The starting design was an antibody Fv, modelled against the strands and loops of a bacterial CopC domain-containing protein. Its structure, those of its mutants and all effects on binding were computed, with nothing measured in the laboratory.

Target: MKRVILSLLLIVAASSATLEGHAFLERAEPAVGSAVQQSPRQVGIWFSEEIEPALSTIQIFDASGKEVDKHDVHLDRSNHALLRISLQPLQVGTYKVVWRVGSIDTHVTKGSFTFRVVR

Starting design: VH: QVQLVQSGAEVKKPGSSVKVSCKASGYTFNNYAISWVRQAPGQGLEYLGIIDILEDNKNYNEKFKGRVTITADKSTSTAYMELSSLRSEDTAVYYCARERRDFGTDSGVFDVWGQGTMVTVSS VL: DVVMTQSPLSLPVTLGQPASISCRSSQSLLTSYGINFLYWFQQRPGQSPRRLIYEASNRASGVPDRFSGSGSGTDFTLKISRVEAEDVGVYYCMQWYYTPATFGQGTKLEIK

Predicted structure:
Amino acid sequence: MKRVILSLLLIVAASSATLEGHAFLERAEPAVGSAVQQSPRQVGIWFSEEIEPALSTIQIFDASGKEVDKHDVHLDRSNHALLRISLQPLQVGTYKVVWRVGSIDTHVTKGSFTFRVVR
Amino acid sequence: QVQLVQSGAEVKKPGSSVKVSCKASGYTFNNYAISWVRQAPGQGLEYLGIIDILEDNKNYNEKFKGRVTITADKSTSTAYMELSSLRSEDTAVYYCARERRDFGTDSGVFDVWGQGTMVTVSS
Amino acid sequence: DVVMTQSPLSLPVTLGQPASISCRSSQSLLTSYGINFLYWFQQRPGQSPRRLIYEASNRASGVPDRFSGSGSGTDFTLKISRVEAEDVGVYYCMQWYYTPATFGQGTKLEIK
């Protein structure tokens, strides 16, 4: 199976290419590379097409490499192109989001991004 | 105190439509999704669909193909469910229930229910 | 759709005795990270459903500790350690890993 490495960053929203059967990150909350003043309760990632949750994972790590998510990755109940995962309360710092998703056509795409919690 | 208060009972003829309201109070309406669930007399629970209030995204149970429409009015903190082309088997109590948008599996899934609205479809 | 099957459908219990309700899912509700998207609700006569258990084993706020949930994957159990008169009603399991949400048929708990 041919895999396309998704290298989407802030620039991807302006220059993204859509491949049939491959999901690309379109938007995230917290936004890619953003700083937020309050500990977010979750990470949400909007993809370019519907996601198969059984083929998909999201992990969030703090600067020390400790996983800080609640392991509850699932589809948004109203939007099946949106994956959600809950977070433990976060301290000030930088966090890395690592994601791997399967589209309904079983193509797998992966990537990562960061966000920061600031005071 | 958190409440979901629904509109009153309705008696309808086959082929007509019903629109049930669900007014939220005591919490930030945009932080939750509203789902609709029904229960025919003496029967179990059946999911109809959901609306995400903030994003205005909807998802419906395909069993009700084209007959259910779910909407919301942010200014009045009210969700609506409309069921069209009513049949006698649509006679049921209709409930709204909320799900917290920012918690996937935490205490937010159907944590508060409306009191229910009886819809009777008879010729 | 994911089929949820409850057993028994009718459960007469002597006051103060334990009760156990089984729920089986036609597909696994377990995530790759060990979370089960399985919920239990209680519906007392004439009332709206009330959530008892979320994620298979976590008691909802305000639910007495005599209620507990267990199980994983496709097989789940709700237990009441000592049945009280207020526990009369119908109990439903629900899955919402897959859309649409689907419920078991219900288990009617009665006092003998």

Numbering runs sequentially along each chain, not by an antibody scheme. Heavy-chain CDR-H2 lay against target Arg77 and Ser78, while heavy-chain Asp52, Glu55, Glu99 and Asp102 formed salt bridges with target Arg84, Arg27, Arg77 and Arg41, respectively. Light-chain CDR-L1 covered the surface around target Thr57, His71 and Asp72, and CDR-L3 reached target Pro53, Arg77 and His80. Each mutant was made from, and compared with, the best design so far, called the parent.

## Mutant 1: light-chain T31N

For predicted binding to the target, light-chain T31N was beneficial. Threonine had only grazed target His71 and Val73, whereas asparagine hydrogen-bonded to the backbone of both and rested against Val73. Its amide probably reached groups that the shorter threonine could not. Light-chain Ser32 also gained a hydrogen bond to the target Ser56 backbone, although light-chain Ile35 lost its packing against target Asp72. The substitution was carried forward.

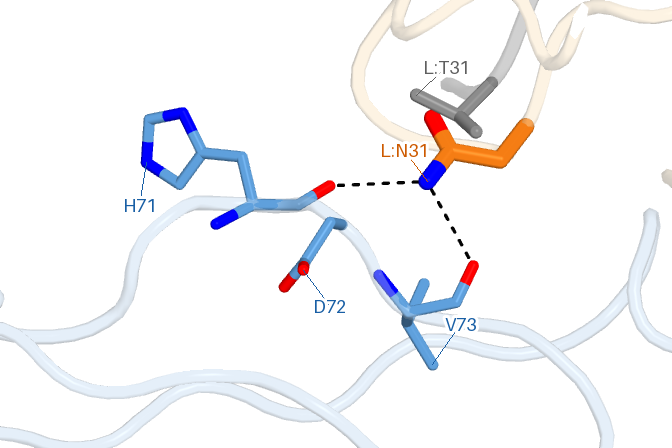
Light-chain T31N is shown with the old side chain gray, the new one orange, and target His71, Asp72 and Val73 blue. Dashes in these pictures mark polar contacts in a single prediction; the text counts only contacts that most of the models share.

## Mutant 2: heavy-chain I50H and V109Q, light-chain Y98W

Predicted binding after heavy-chain I50H and V109Q with light-chain Y98W was much weaker. In the parent, heavy-chain Ile50 lay against target Arg77 and Ser78, heavy-chain Val109 brushed that arginine, and light-chain Tyr98 hydrogen-bonded to target Glu52. Larger side chains may have crowded these sites, but the mutant could not be placed reliably.

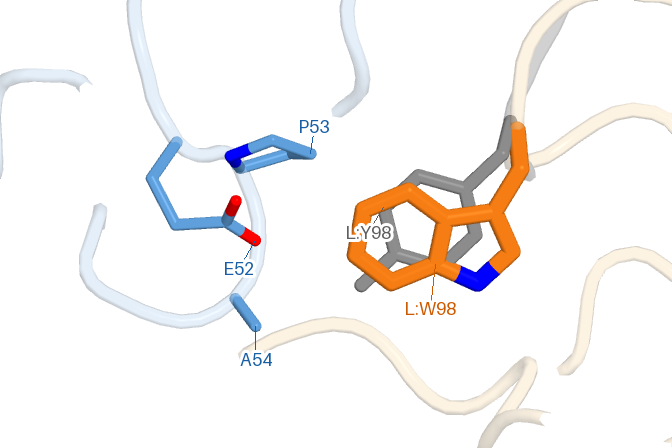
Light-chain Y98W is overlaid on the parent's pose beside target Glu52, Pro53 and Ala54.

## Mutant 3: heavy-chain D52G and R101L

With heavy-chain D52G and R101L, engagement with the target was predicted to be severely impaired. The aspartate had paired with target Arg84, and the arginine's backbone had hydrogen-bonded to target Gln42. Each also sat near a like charge, but any relief from removing them was apparently outweighed. No dependable pose emerged to show why.

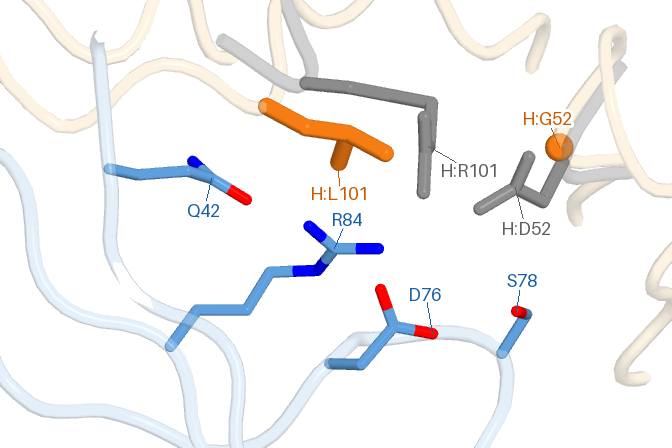
Heavy-chain D52G and R101L are overlaid on the parent's pose near target Gln42, Asp76 and Arg84.

## Mutant 4: light-chain N31W and F37L

For computed binding, light-chain N31W with F37L was very harmful. Tryptophan removed the amide that had bonded to the target backbone, and leucine replaced a ring lying against target Asp72 and His74. Either loss could have mattered, and the mutant's placement was uncertain.

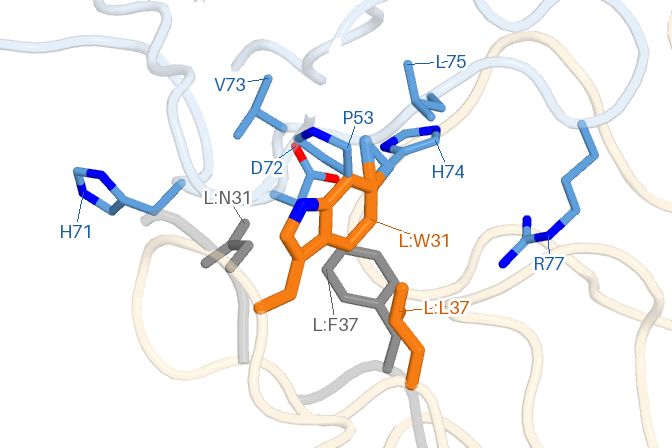
Light-chain N31W and F37L appear with target His71, Asp72, Val73 and His74.

## Mutant 5: heavy-chain V109S, light-chain Y33V

Modelled binding after heavy-chain V109S and light-chain Y33V was far weaker. Heavy-chain Val109 had scarcely met target Arg77, but light-chain Tyr33 had covered target Thr57, His71 and Val73 and hydrogen-bonded to the Ile58 backbone. Losing the tyrosine's ring and hydroxyl seemed the likelier cause, though there was no trustworthy pose and neither substitution was tested alone.

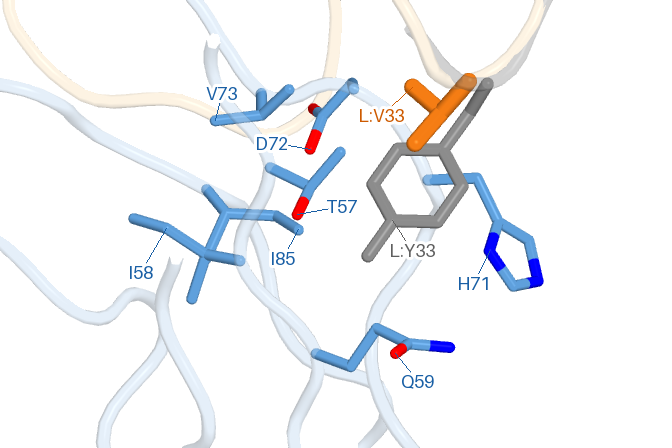
Light-chain Y33V appears with target Thr57, Ile58, His71 and Val73.

## Mutant 6: heavy-chain T105K

When the binder took on heavy-chain T105K, its expected engagement was greatly impaired. Threonine had lightly touched target Lys70, so a long, positive side chain may have brought repulsion or crowding. This remained an inference, because the mutant's position on the target was unresolved.

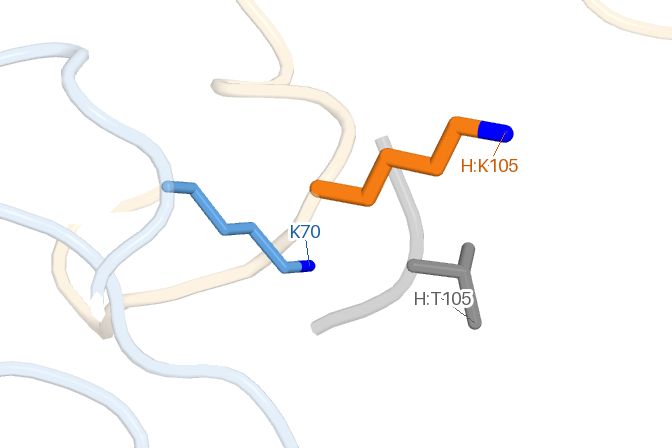
Heavy-chain T105K is overlaid on the parent's pose beside target Lys70.

## Mutant 7: heavy-chain T105S and G108D

For predicted binding, heavy-chain T105S with G108D was highly beneficial. Heavy-chain Ser105 hydrogen-bonded through its backbone to target Gln42, replacing threonine's glancing contact with target Lys70. Heavy-chain Asp108, like the glycine before it, made no lasting contact.

Neighbouring contacts shifted too: the backbone of heavy-chain Arg101 switched its hydrogen bond from target Gln42 to Arg84, and heavy-chain Phe103 gained packing against target Glu29. Removing a methyl group and replacing a flexible glycine may have reshaped CDR-H3, but neither substitution could be credited alone. Both were carried forward.

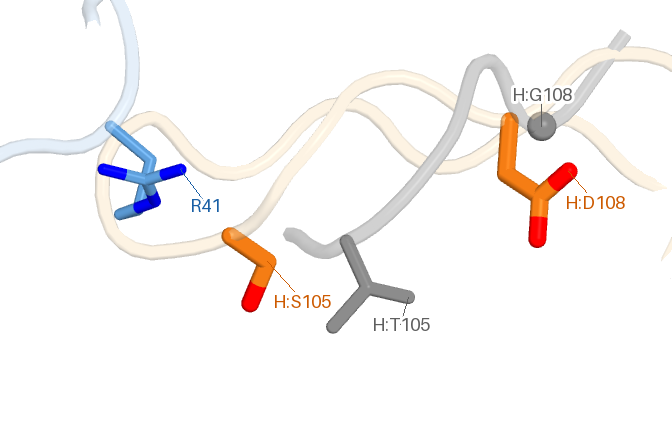
Heavy-chain T105S and G108D appear near target Arg41, with the parent overlaid on the mutant's pose.

## Mutant 8: heavy-chain F103Y, light-chain Y33Q and T99V

Computed binding after heavy-chain F103Y with light-chain Y33Q and T99V was much weaker. Heavy-chain Phe103 had nestled among target Glu29, Gln42, Val43, Gly44, Trp46 and Arg84. Tyrosine instead met target His74, Arg77 and Ser86, and the loop lost bonds to target Arg41 and Gln42. The added hydroxyl may not have fitted the original site, although the other substitutions could have contributed. Light-chain Gln33 kept much of the old packing, and light-chain Val99 still touched target His80.

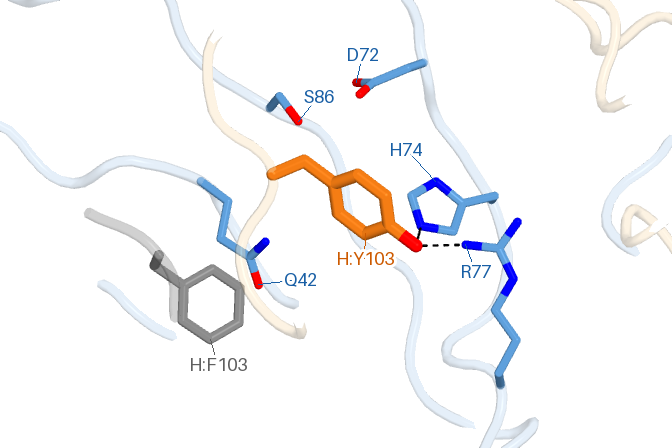
Heavy-chain F103Y appears with target Gln42, His74, Arg77 and Ser86, with the parent overlaid on the mutant's pose.

## Mutant 9: heavy-chain N57H and N59Y

With heavy-chain N57H and N59Y, engagement was predicted to be impaired. Both asparagines had rested on target Ser78. Histidine moved to target Asn79, while tyrosine kept Ser78 and added target His80. These contacts did not explain the decline.

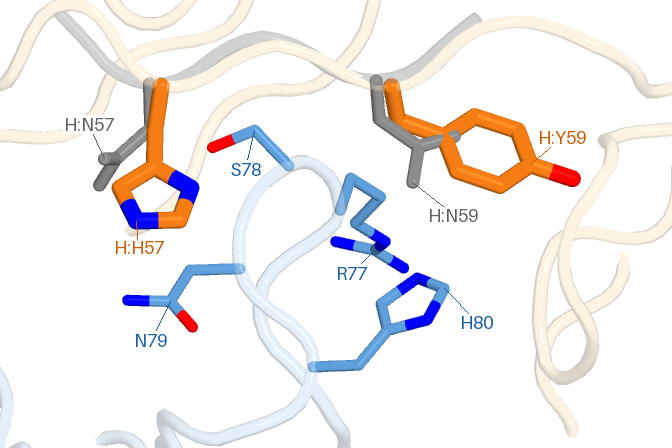
Heavy-chain N57H and N59Y appear with target Ser78, Asn79 and His80.

## Mutant 10: heavy-chain D102T and S107I, light-chain Y33N

For modelled binding, heavy-chain D102T and S107I with light-chain Y33N were harmful. Heavy-chain Thr102 preserved the backbone bond to target Gln42, and heavy-chain Ile107 packed against that glutamine. Light-chain Asn33, however, kept target His71 while losing Thr57, Gln59 and Val73, and light-chain Tyr39 lost a hydrogen bond to target Arg77. The smaller light-chain footprint plausibly outweighed the new packing.

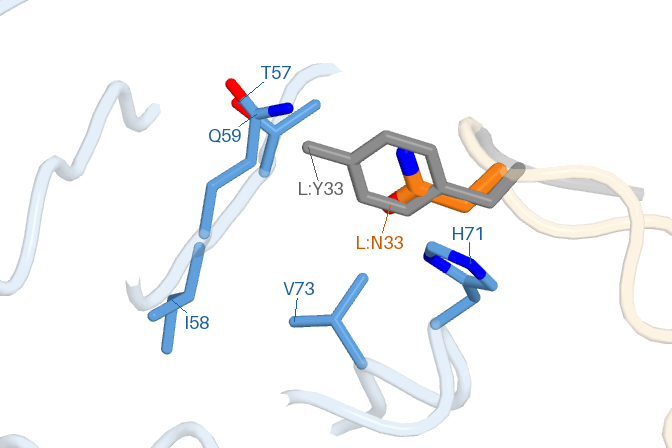
Light-chain Y33N appears with target Thr57, Gln59, His71 and Val73.

## Mutant 11: heavy-chain E99T and D102E, light-chain N31Y

Predicted binding after heavy-chain E99T and D102E with light-chain N31Y was far weaker. The mutant lacked both the acid that had paired with target Arg77 and the amide that had bonded to target His71 and Val73. Heavy-chain Glu102 kept aspartate's charge on a longer side chain. Without a credible pose, the cause stayed open.

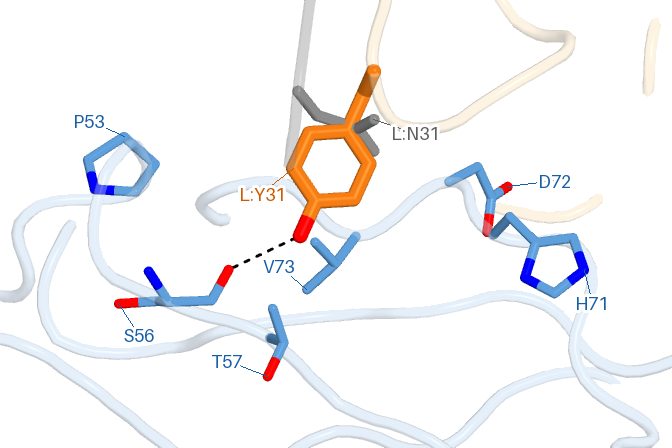
Light-chain N31Y appears with target His71, Asp72 and Val73.

## Mutant 12: heavy-chain R101P and S105K, light-chain E55G

Once the binder took on heavy-chain R101P and S105K with light-chain E55G, its computed engagement was severely impaired. Heavy-chain Arg101 had paired with target Asp76 and bonded to target Arg84, whereas proline merely skimmed target Gln42. Heavy-chain Lys105 made no persistent contact, and neighbouring backbone bonds to target Arg41 and Gln42 were lost. Proline restricts the backbone and lacks an amide hydrogen, so it may have distorted the loop, though the lysine was also suspect. Removing light-chain Glu55 from beside the like-charged target Asp72 did not compensate.

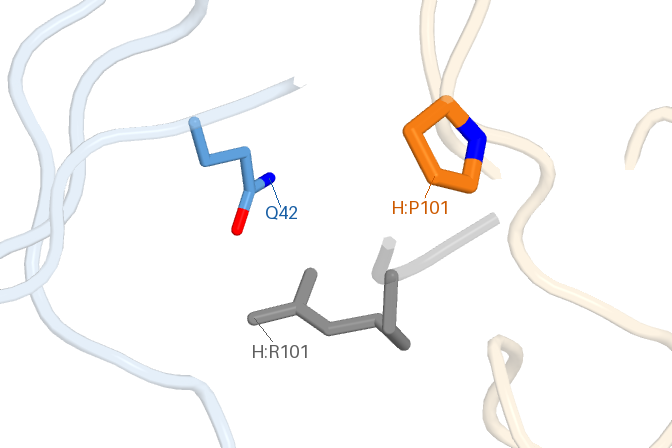
Heavy-chain R101P appears beside target Gln42, with the parent overlaid on the mutant's pose.

## Mutant 13: heavy-chain N30T and S107P, light-chain L29V

For predicted binding, heavy-chain N30T and S107P with light-chain L29V were beneficial. Heavy-chain Pro107 packed against target Gln42 and Ser86, which serine had only brushed, and its ring may also have steadied the loop. The other positions had no stable target contact before or after, but indirect effects could not be excluded. All three substitutions were carried forward.

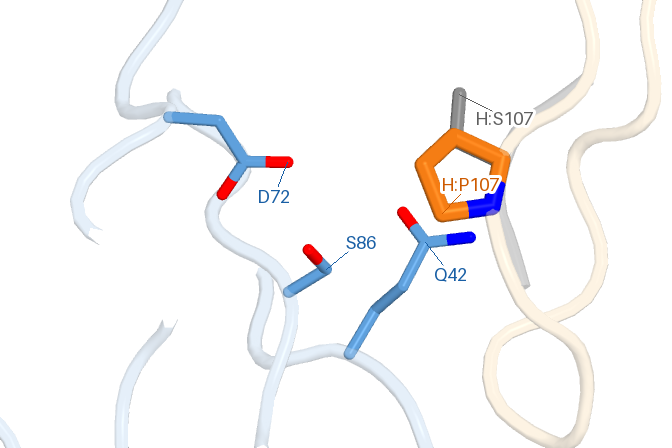
Heavy-chain S107P appears with target Gln42, Asp72 and Ser86.

## Mutant 14: heavy-chain E55N and R101Q

Expected binding after heavy-chain E55N and R101Q was about the same. Salt bridges to target Arg27 and Asp76 disappeared. Glutamine, however, kept the backbone bond to target Arg84 and replaced a like-charge encounter there with a hydrogen bond, so gains and losses may have balanced. The parent was retained.

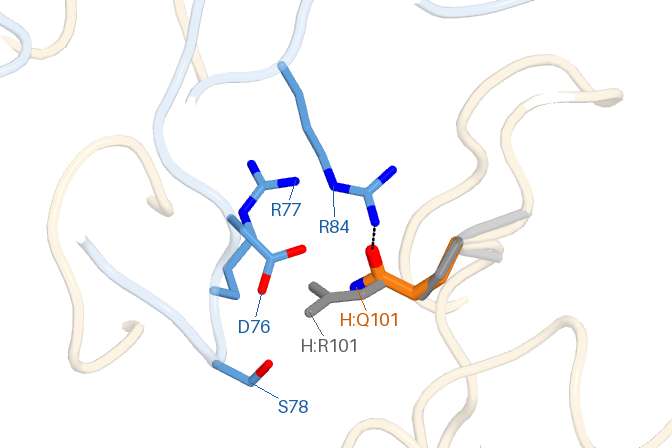
Heavy-chain R101Q appears with target Asp76, Arg77 and Arg84.

## What the predictions favored

Mutant 13 was the best overall, with far better predicted binding than the start. It carried heavy-chain N30T, T105S, S107P and G108D, and light-chain L29V and T31N.

Final design: VH: QVQLVQSGAEVKKPGSSVKVSCKASGYTFTNYAISWVRQAPGQGLEYLGIIDILEDNKNYNEKFKGRVTITADKSTSTAYMELSSLRSEDTAVYYCARERRDFGSDPDVFDVWGQGTMVTVSS VL: DVVMTQSPLSLPVTLGQPASISCRSSQSVLNSYGINFLYWFQQRPGQSPRRLIYEASNRASGVPDRFSGSGSGTDFTLKISRVEAEDVGVYYCMQWYYTPATFGQGTKLEIK

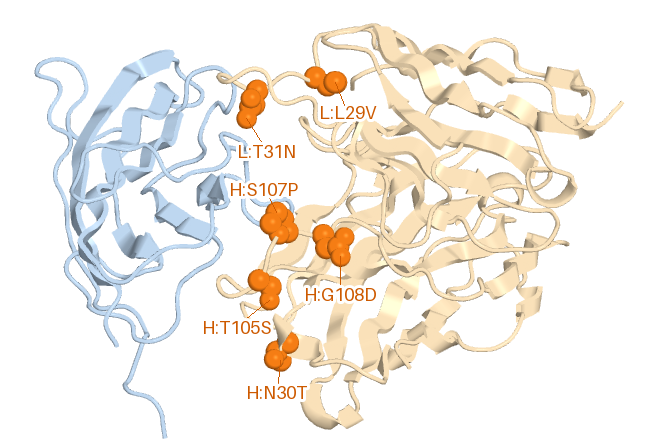
The final complex shows the target pale blue, the binder pale orange, and side chains differing from the start as orange spheres.

In the heavy chain, the predictions favored a CDR-H3 whose backbone bonded to target Arg41, Gln42 and Arg84, with an unmodified Phe103 ring, a small Ser105 and a compact Pro107. Acidic heavy-chain Glu99 and Asp106 matched target Arg77 and Arg41. In the light chain, they favored the Asn31 amide against the backbone of target His71 and Val73, with aromatic light-chain Tyr33 and Phe37 alongside.

The clearest thing to avoid was lysine at heavy-chain 105. Bulky rings at light-chain 31, smaller residues at light-chain 33, proline at heavy-chain 101 and tyrosine at heavy-chain 103 also fared poorly, although only tested in combinations. Since some salt bridges could be traded away without a predicted cost, loop shape and backbone hydrogen bonds appeared to be the features most worth preserving.